The starting design is an 83-residue helical minibinder directed at an NTF2 domain-containing protein from rosids.

Target sequence: MAASIPEAPIPPPDVVGNAFVHQYYLILHQSPELVHRFYQDDSKLGRPEEGGIMSTTTTMHAINEKILSLGYGEFRAEITTVDSQESYDGGVLVLVTGYLTGNDNVRQKFTQSFFLAPQDKGYFVLNDVFRYVDDAKLQNGNLMLSIVLKVQPLLTRVRDG

Starting binder sequence: EEELSSEEAEERLLRAMRRYREDGDAEELKAALRAVRGREFESEYAARELFEFAREGKSDDPELIELLNEVSLDAFRRFIRRR

Folding the sequences together gives this model.
Amino acid sequence: MAASIPEAPIPPPDVVGNAFVHQYYLILHQSPELVHRFYQDDSKLGRPEEGGIMSTTTTMHAINEKILSLGYGEFRAEITTVDSQESYDGGVLVLVTGYLTGNDNVRQKFTQSFFLAPQDKGYFVLNDVFRYVDDAKLQNGNLMLSIVLKVQPLLTRVRDG
Amino acid sequence: EEELSSEEAEERLLRAMRRYREDGDAEELKAALRAVRGREFESEYAARELFEFAREGKSDDPELIELLNEVSLDAFRRFIRRR
Repeated sequence: MAASIPEAPIPPPDVVGNAFVHQYYLILHQSPELVHRFYQDDSKLGRPEEGGIMSTTTTMHAINEKILSLGYGEFRAEITTVDSQESYDGGVLVLVTGYLTGNDNVRQKFTQSFFLAPQDKGYFVLNDVFRYVDDAKLQNGNLMLSIVLKVQPLLTRVRDG
Repeated sequence: EEELSSEEAEERLLRAMRRYREDGDAEELKAALRAVRGREFESEYAARELFEFAREGKSDDPELIELLNEVSLDAFRRFIRRR
């Protein structure tokens, strides 16, 4: 006779965030045509355009077209940090830092924020904001004011396999 | 061929994931994933096990990769918060 399994509590924010980030970037690389299914029609997907202006795309259809146009299947993500917090109305705020590496093996540092809004028995991405991050120590041959970079101690290491 | 109930399809999936970890039987796992595809999970346990499996599994079989990605995405959207 098996004991009844009690109803499980809602997973902690860091469990949700880590699970989401792993699946999101795996699917973004392997099956980019599926990624729009993380979103809904009133979701907002923010991506930088040429010139640094943030564009915002809405509707699942337009988000799918935008994601496919950005060619993420040709990049692989190396995730450095994932931070998650419980937020408004049971949602989860997720902050990601990492690198996107293309076929030329050039690593581009990025940060991305997601708000995972609750729905039924799961979550969907309501907000998604992405930016590439410049190296503050040196830019175009000019010396800039230093910024303390304690967040990324792995900048001098290759990824561990 | 008779249509499996959702409970039967989910039990098949659980067995297929365990067997894949043991001996790499990709064909049975693909069949089990197709049986649950597009359906709502009845078992929170099965949905959570699938999600954990997809996070940890490795494969170079393109069809298995696509099926896992599709079904695990649905599990995140619909079932991860539940008891």

The binder lies against the target mainly through helix 4. Its L73 and F76 cover a hydrophobic patch formed by target I27, L34, F20, F38 and Y123. Around them, binder N69 hydrogen bonds to target Q30 and S31, E70 and D74 form salt bridges with target R37, and R77 reaches the backbone of that same arginine. From helix 3, F51 and R55 meet target A19, H22 and Q23, while the binder's tail follows the target loop around K121.

All structures and binding changes described here come from computation, and none from experiment. Each variant is built on and compared with the template, the best design up to that point.

## Variant 1: E44V

The predicted effect of E44V is strongly negative. In the starting design, this helix 3 glutamate only grazes target A8. With valine, the binder cannot be placed reliably on the target, and so small an original contact does not explain the loss.

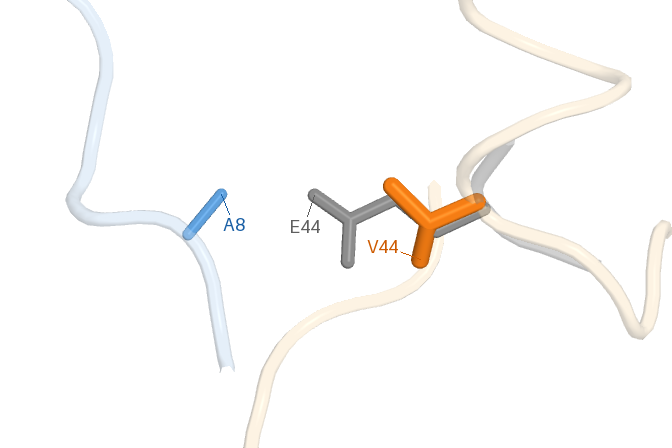
E44V overlaid on the earlier design's pose near target A8, with the old side chain gray, the new one orange and target residues blue. Dashes in these pictures mark polar contacts in a single prediction; the text goes by what most predictions agree on, which may be fewer bonds.

## Variant 2: A54S/E66R/F79M

A54S/E66R/F79M has a positive predicted effect and becomes the template. On helix 4, E66 only brushed target L34, whereas R66 rests against it and forms a salt bridge with target E33. Matching that negative charge is a plausible source of the gain, though the changes are not separated. Binder S54 remains marginal, and backbone hydrogen bonds are lost from binder positions 79 and 76 to target K121 and Y123, respectively.

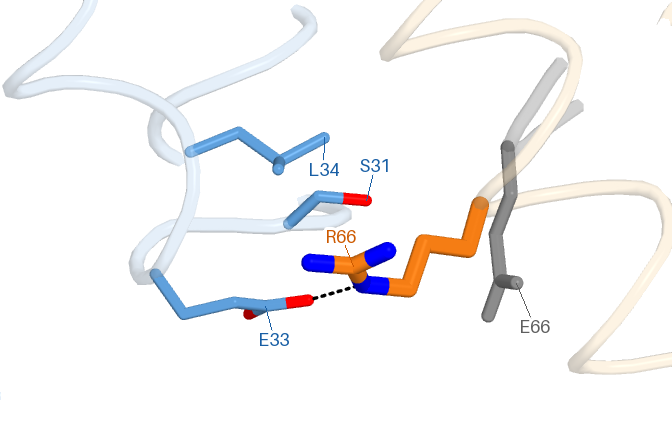
E66R with target S31, E33 and L34.

## Variant 3: I65T/R66D/E70P

For I65T/R66D/E70P, the predicted effect is strongly negative, and no dependable binding pose emerges. In the template, these helix 4 residues contact target Q30, E33 and R37, respectively. Aspartate would face E33 with a like charge, and proline both removes the salt bridge partner of R37 and tends to disrupt a helix. Any of the changes could contribute.

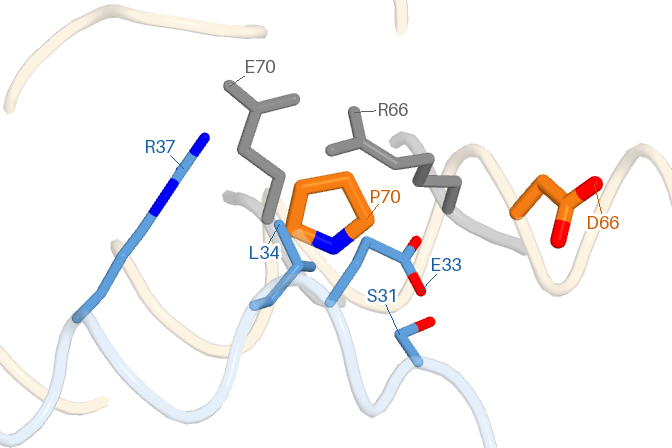
E70P and R66D with target S31, E33, L34 and R37.

## Variant 4: I80L

I80L is predicted to be neutral, so the template stands. In the binder's tail, isoleucine leans on target Y123, while leucine meets target V16 and makes a backbone hydrogen bond to target K121. Nearby binder residues also gain contacts, yet the rearrangement brings no net benefit.

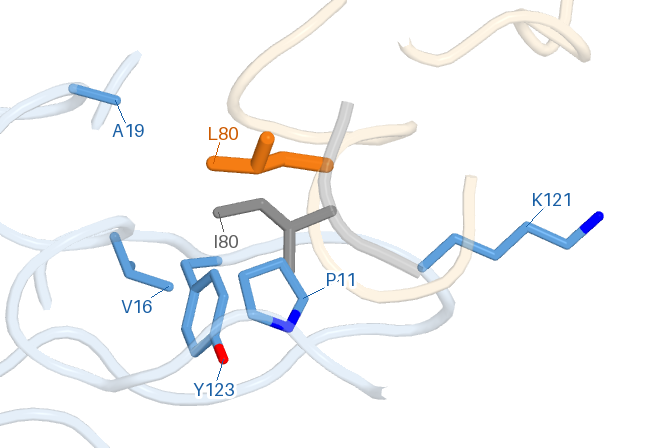
I80L with target P11, V16, A19, K121 and Y123.

## Variant 5: I65V/E70K/L73D

The changes I65V/E70K/L73D have a large negative predicted effect, leaving the binder's position uncertain. Binder L73 normally nestles among target I27, L34, R37 and F38, a largely nonpolar site where burying aspartate should be costly. Lysine at 70 would confront target R37 with a like charge, and valine at 65 offers less surface to target Q30. Their separate costs are unknown.

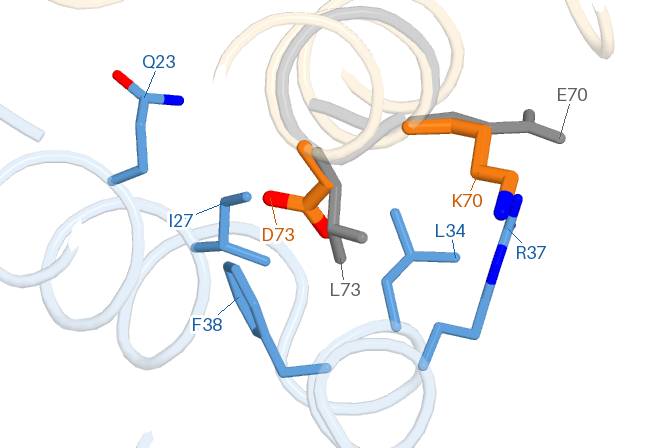
L73D and E70K overlaid on the earlier design's pose, with target Q23, I27, L34, R37 and F38.

## Variant 6: I65S/R81W/R82L

With I65S/R81W/R82L, the predicted effect is strongly negative, and no reliable complex is modelled. Serine gives up the bulk that binder I65 sets against target Q30. The tail arginines have little contact in this template, with R82 just reaching target Q119, but replacing them makes the tail much more hydrophobic. The contacts do not single out a cause.

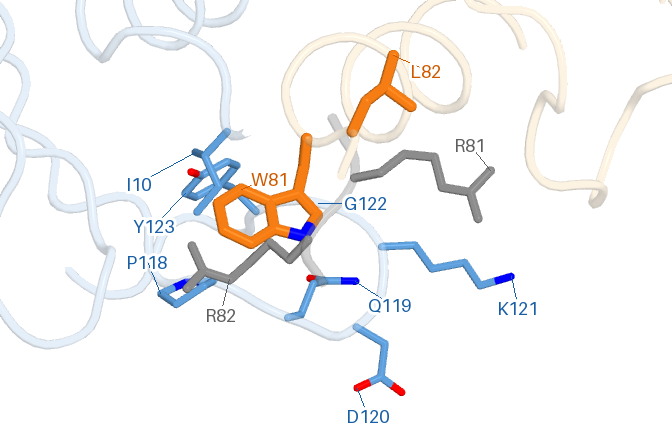
R82L and R81W overlaid on the earlier design's pose, with target I10 and P118 through Y123.

## Variant 7: R55E/R78T

The predicted effect of R55E/R78T is positive, and both changes enter the template. On helix 3, R55 had only a glancing contact with target H22. Glutamate lies against that histidine and hydrogen bonds to it and to target Q23, which loses its bond to binder S72. A carboxylate seems well suited to these hydrogen bond donors.

Binder T78 stays peripheral, but R81 now settles against target P118 and G122 and bonds to the backbone of target Q119. Either region may supply the gain.

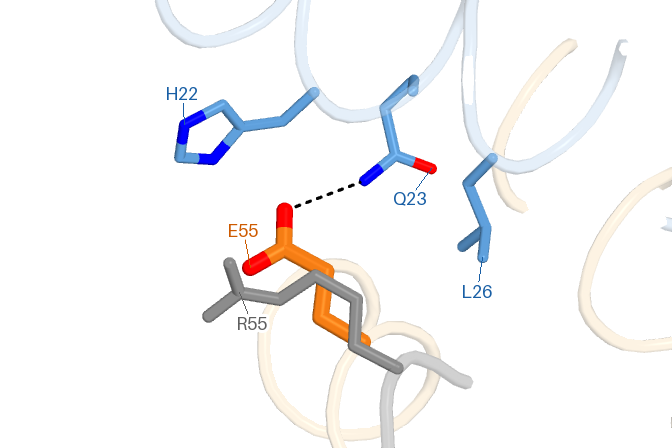
R55E with target H22, Q23 and L26.

## Variant 8: M79F

Restoring phenylalanine through M79F has a negative predicted effect. The methionine has no persistent target contact, whereas F79 makes backbone hydrogen bonds to target K121 and G122. However, binder R81 loses its bond to the backbone of target Q119, suggesting that the ring favors a less useful arrangement of the tail.

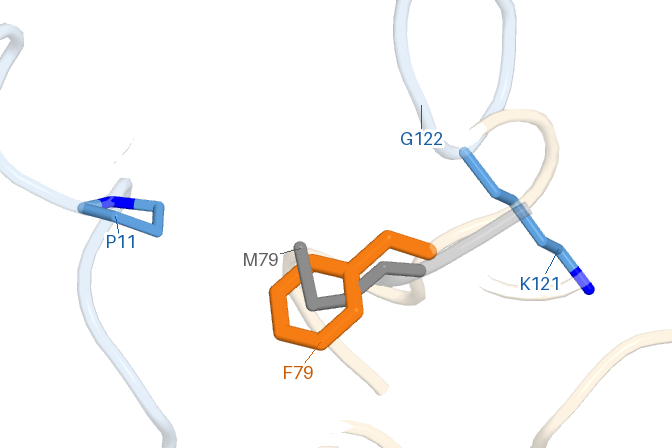
M79F with target P11, K121 and G122.

## Variant 9: R66N

For R66N, the predicted effect is negative. Asparagine hydrogen bonds to target S31 but gives up the salt bridge with target E33 and the contact with target L34. This single change supports the inference that position 66 benefits from a long, positively charged side chain.

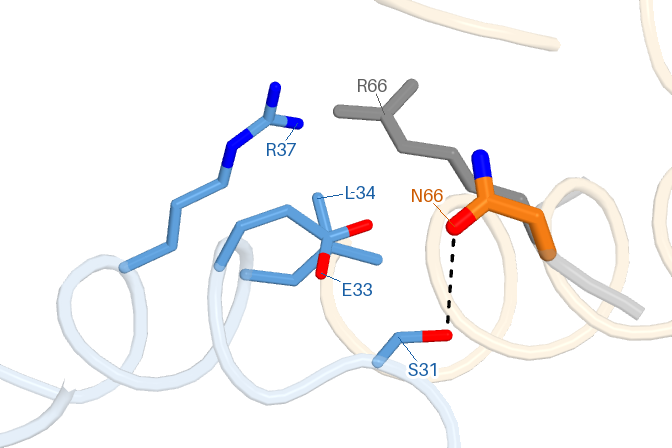
R66N with target S31, E33, L34 and R37.

## Variant 10: R66V/R81K/R83N

R66V/R81K/R83N yields a negative predicted effect. Valine cannot pair with target E33 and only skims target S31 and L34. In the tail, K81 still meets target G122 but loses the arginine's contacts with target P118 and Y123 and its bond to Q119. Binder N83 picks up target P9, apparently too little to offset these losses.

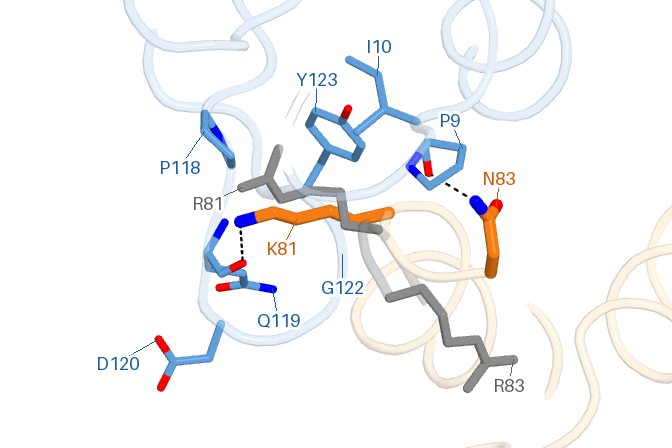
R81K and R83N with target P9, I10, P118, Q119, D120, G122 and Y123.

## Variant 11: I80P

I80P gives a positive predicted effect and is carried forward. The isoleucine is by now only in faint contact with target P11, and proline makes no lasting contact at all. Helix 4 fits differently, with R66, E70 and R77 gaining close contact with target E33, L34 and F38, respectively, while N69 loses some with target S31. Proline may act indirectly, by restricting the tail's backbone.

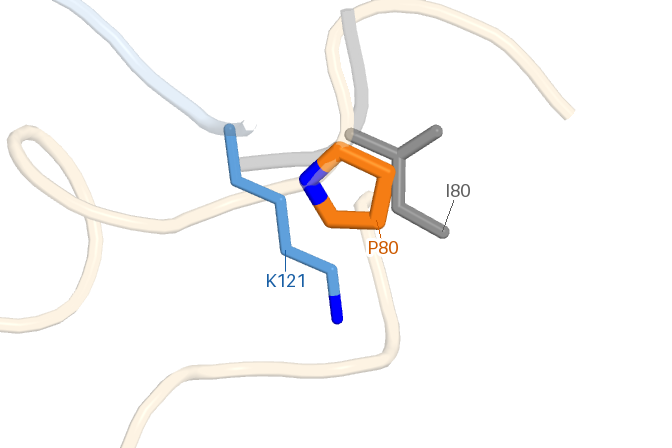
I80P with target K121.

## Variant 12: R77P

The predicted effect of R77P is strongly negative. Near the end of helix 4, R77 hydrogen bonds to the backbones of target R37, Y39 and Y123, bonds to target Q119, and lies against target F38 and F124. Proline replaces this network with a backbone bond to target G122. The binder shifts, separating E55 from its hydrogen bond to target Q23 and R66 from target L34. Arginine's reach and multiple donors probably anchor this end of the helix.

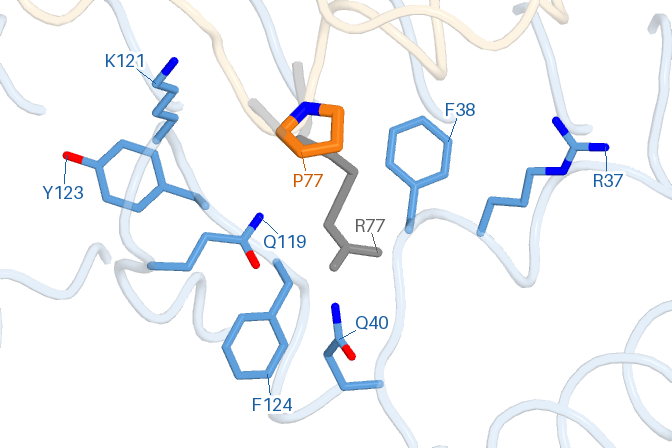
R77P with target R37, F38, Q40, Q119, K121, Y123 and F124.

## Variant 13: E52R

E52R is neutral in its predicted effect and is not kept. Neither side chain at this helix 3 position consistently touches the target, which probably explains why reversing the charge matters so little.

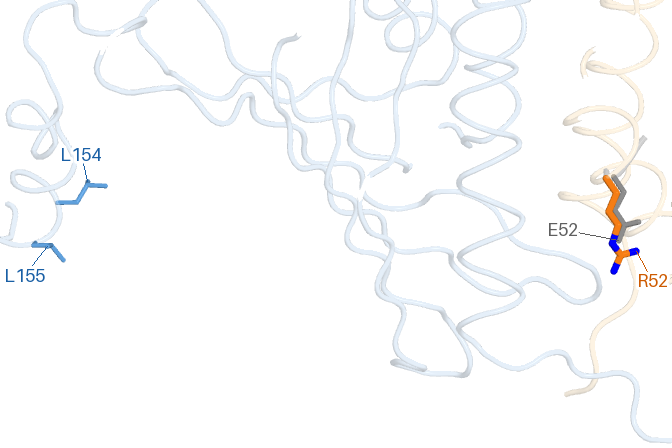
E52R with target L154 and L155.

## Variant 14: S72H

A large negative effect is predicted for S72H. The helix 4 serine lies lightly against target Q23, while histidine presses on it and forms a hydrogen bond. Binder F76 also gains contact with target L116, but binder E55 loses its bond to Q23. The larger ring may crowd a site that is better served by a small residue.

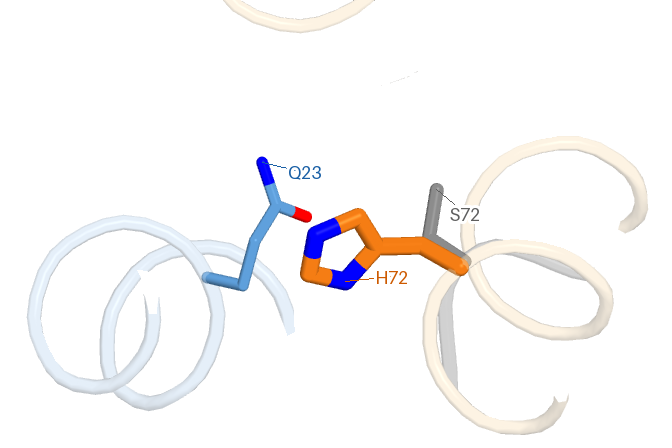
S72H with target Q23.

## Variant 15: E49A/N69S

For E49A/N69S, the predicted effect is strongly negative. Position 49 on helix 3 stays clear of the target either way. On helix 4, S69 still meets target I27 but lacks asparagine's hydrogen bonds to target Q30 and S31, and binder E70 loses its salt bridge with target R37. The shorter side chain at 69 is the likelier cause, although E49A could affect the binder's own fold.

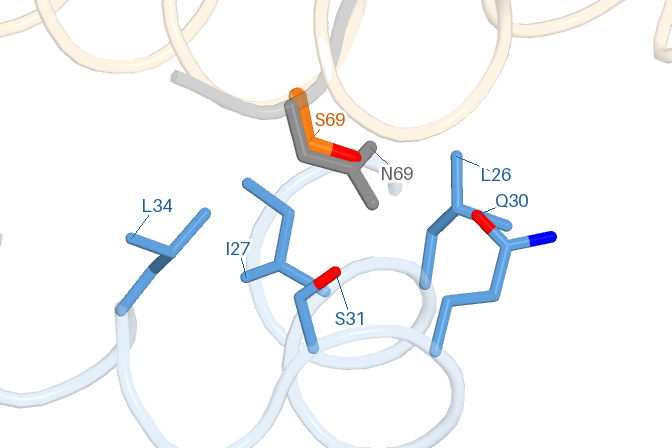
N69S with target L26, I27, Q30, S31 and L34.

## Variant 16: R66K/F76I/R83Q

Together, R66K/F76I/R83Q have a neutral predicted effect, and the template is retained. Binder K66 preserves the contacts with target E33 and L34. Binder I76 still covers target F20 and F38, trading close packing with target Y123 for a backbone hydrogen bond, and Q83 drops a faint contact with target E7. Elsewhere, binder E42 gains a salt bridge with target K121 as E70 loses its own with target R37. These conservative changes appear tolerated, though gains and losses may cancel.

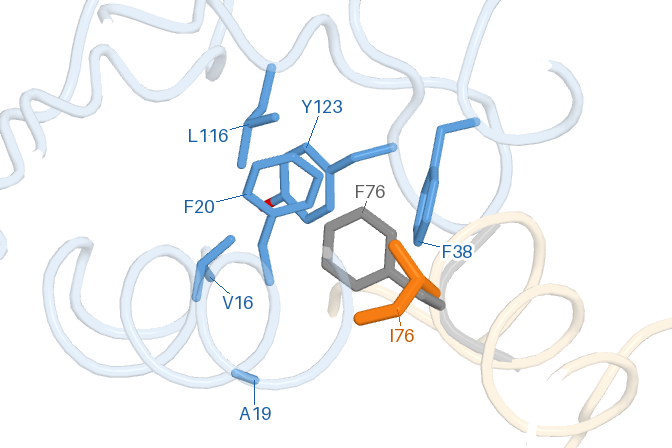
F76I with target V16, A19, F20, F38, L116 and Y123.

## Variant 17: E44V

On the current template, E44V has a positive predicted effect and is adopted. The glutamate has no regular target contact, whereas valine fits against target A8 and P11, small nonpolar partners that suit it. Binder E11, L14 and S43 also gain contact with target I5, while R77 and R81 lose some with target Q119 and G122.

The same change was strongly negative in variant 1, so its value appears to depend on the rest of the binder. The contacts do not reveal which intervening change makes the difference.

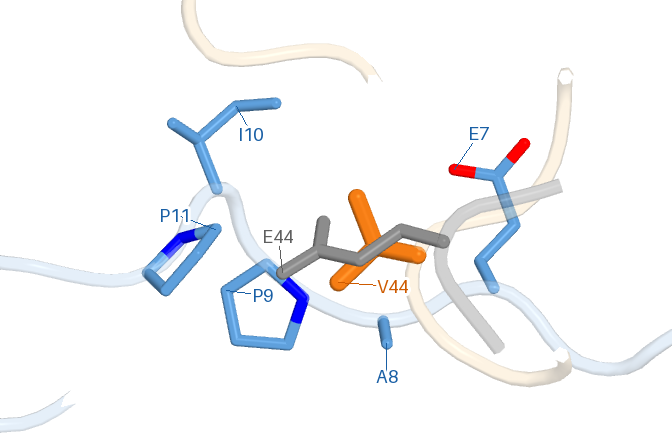
E44V with target E7, A8, P9, I10 and P11.

## The resulting design

The best design carries E44V/A54S/R55E/E66R/R78T/F79M/I80P. It is predicted to bind far better than the starting design, with a confidently modelled interface.

Final binder sequence: EEELSSEEAEERLLRAMRRYREDGDAEELKAALRAVRGREFESVYAARELFEFSEEGKSDDPELIRLLNEVSLDAFRTMPRRR

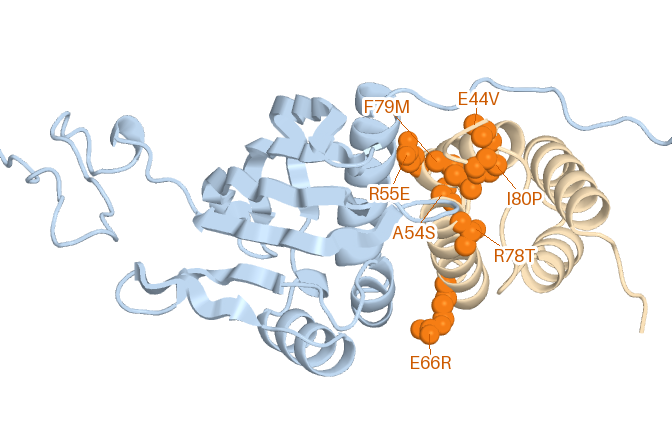
The whole final complex, with the target pale blue, the binder pale orange and side chains that differ from the start shown as orange spheres.

## What the target wants

The predictions favor a helix that covers the hydrophobic patch around target F20, I27, L34 and F38, using leucine at binder position 73 and a bulky nonpolar residue at 76. Around this core, they favor arginine at 77 to reach the target backbone, asparagine at 69 for target Q30 and S31, a long positive side chain at 66 for target E33, and glutamate at 70 for target R37. Isoleucine at 65 is best retained, although it was never changed alone.

Near target H22 and Q23, the favored arrangement is binder F51, glutamate at 55 and a small residue at 72. In the tail, it is methionine at 79, proline at 80 and arginine at 81. With these in place, valine at 44 extends the interface along the target's N-terminal segment.

The predictions argue against proline in helix 4, bulk at 72 and shorter side chains at 66 or 69. Combinations that put charge into the hydrophobic patch, or like charges opposite target E33 or R37, also fare poorly, and a new hydrogen bond is not favored when it costs an established contact.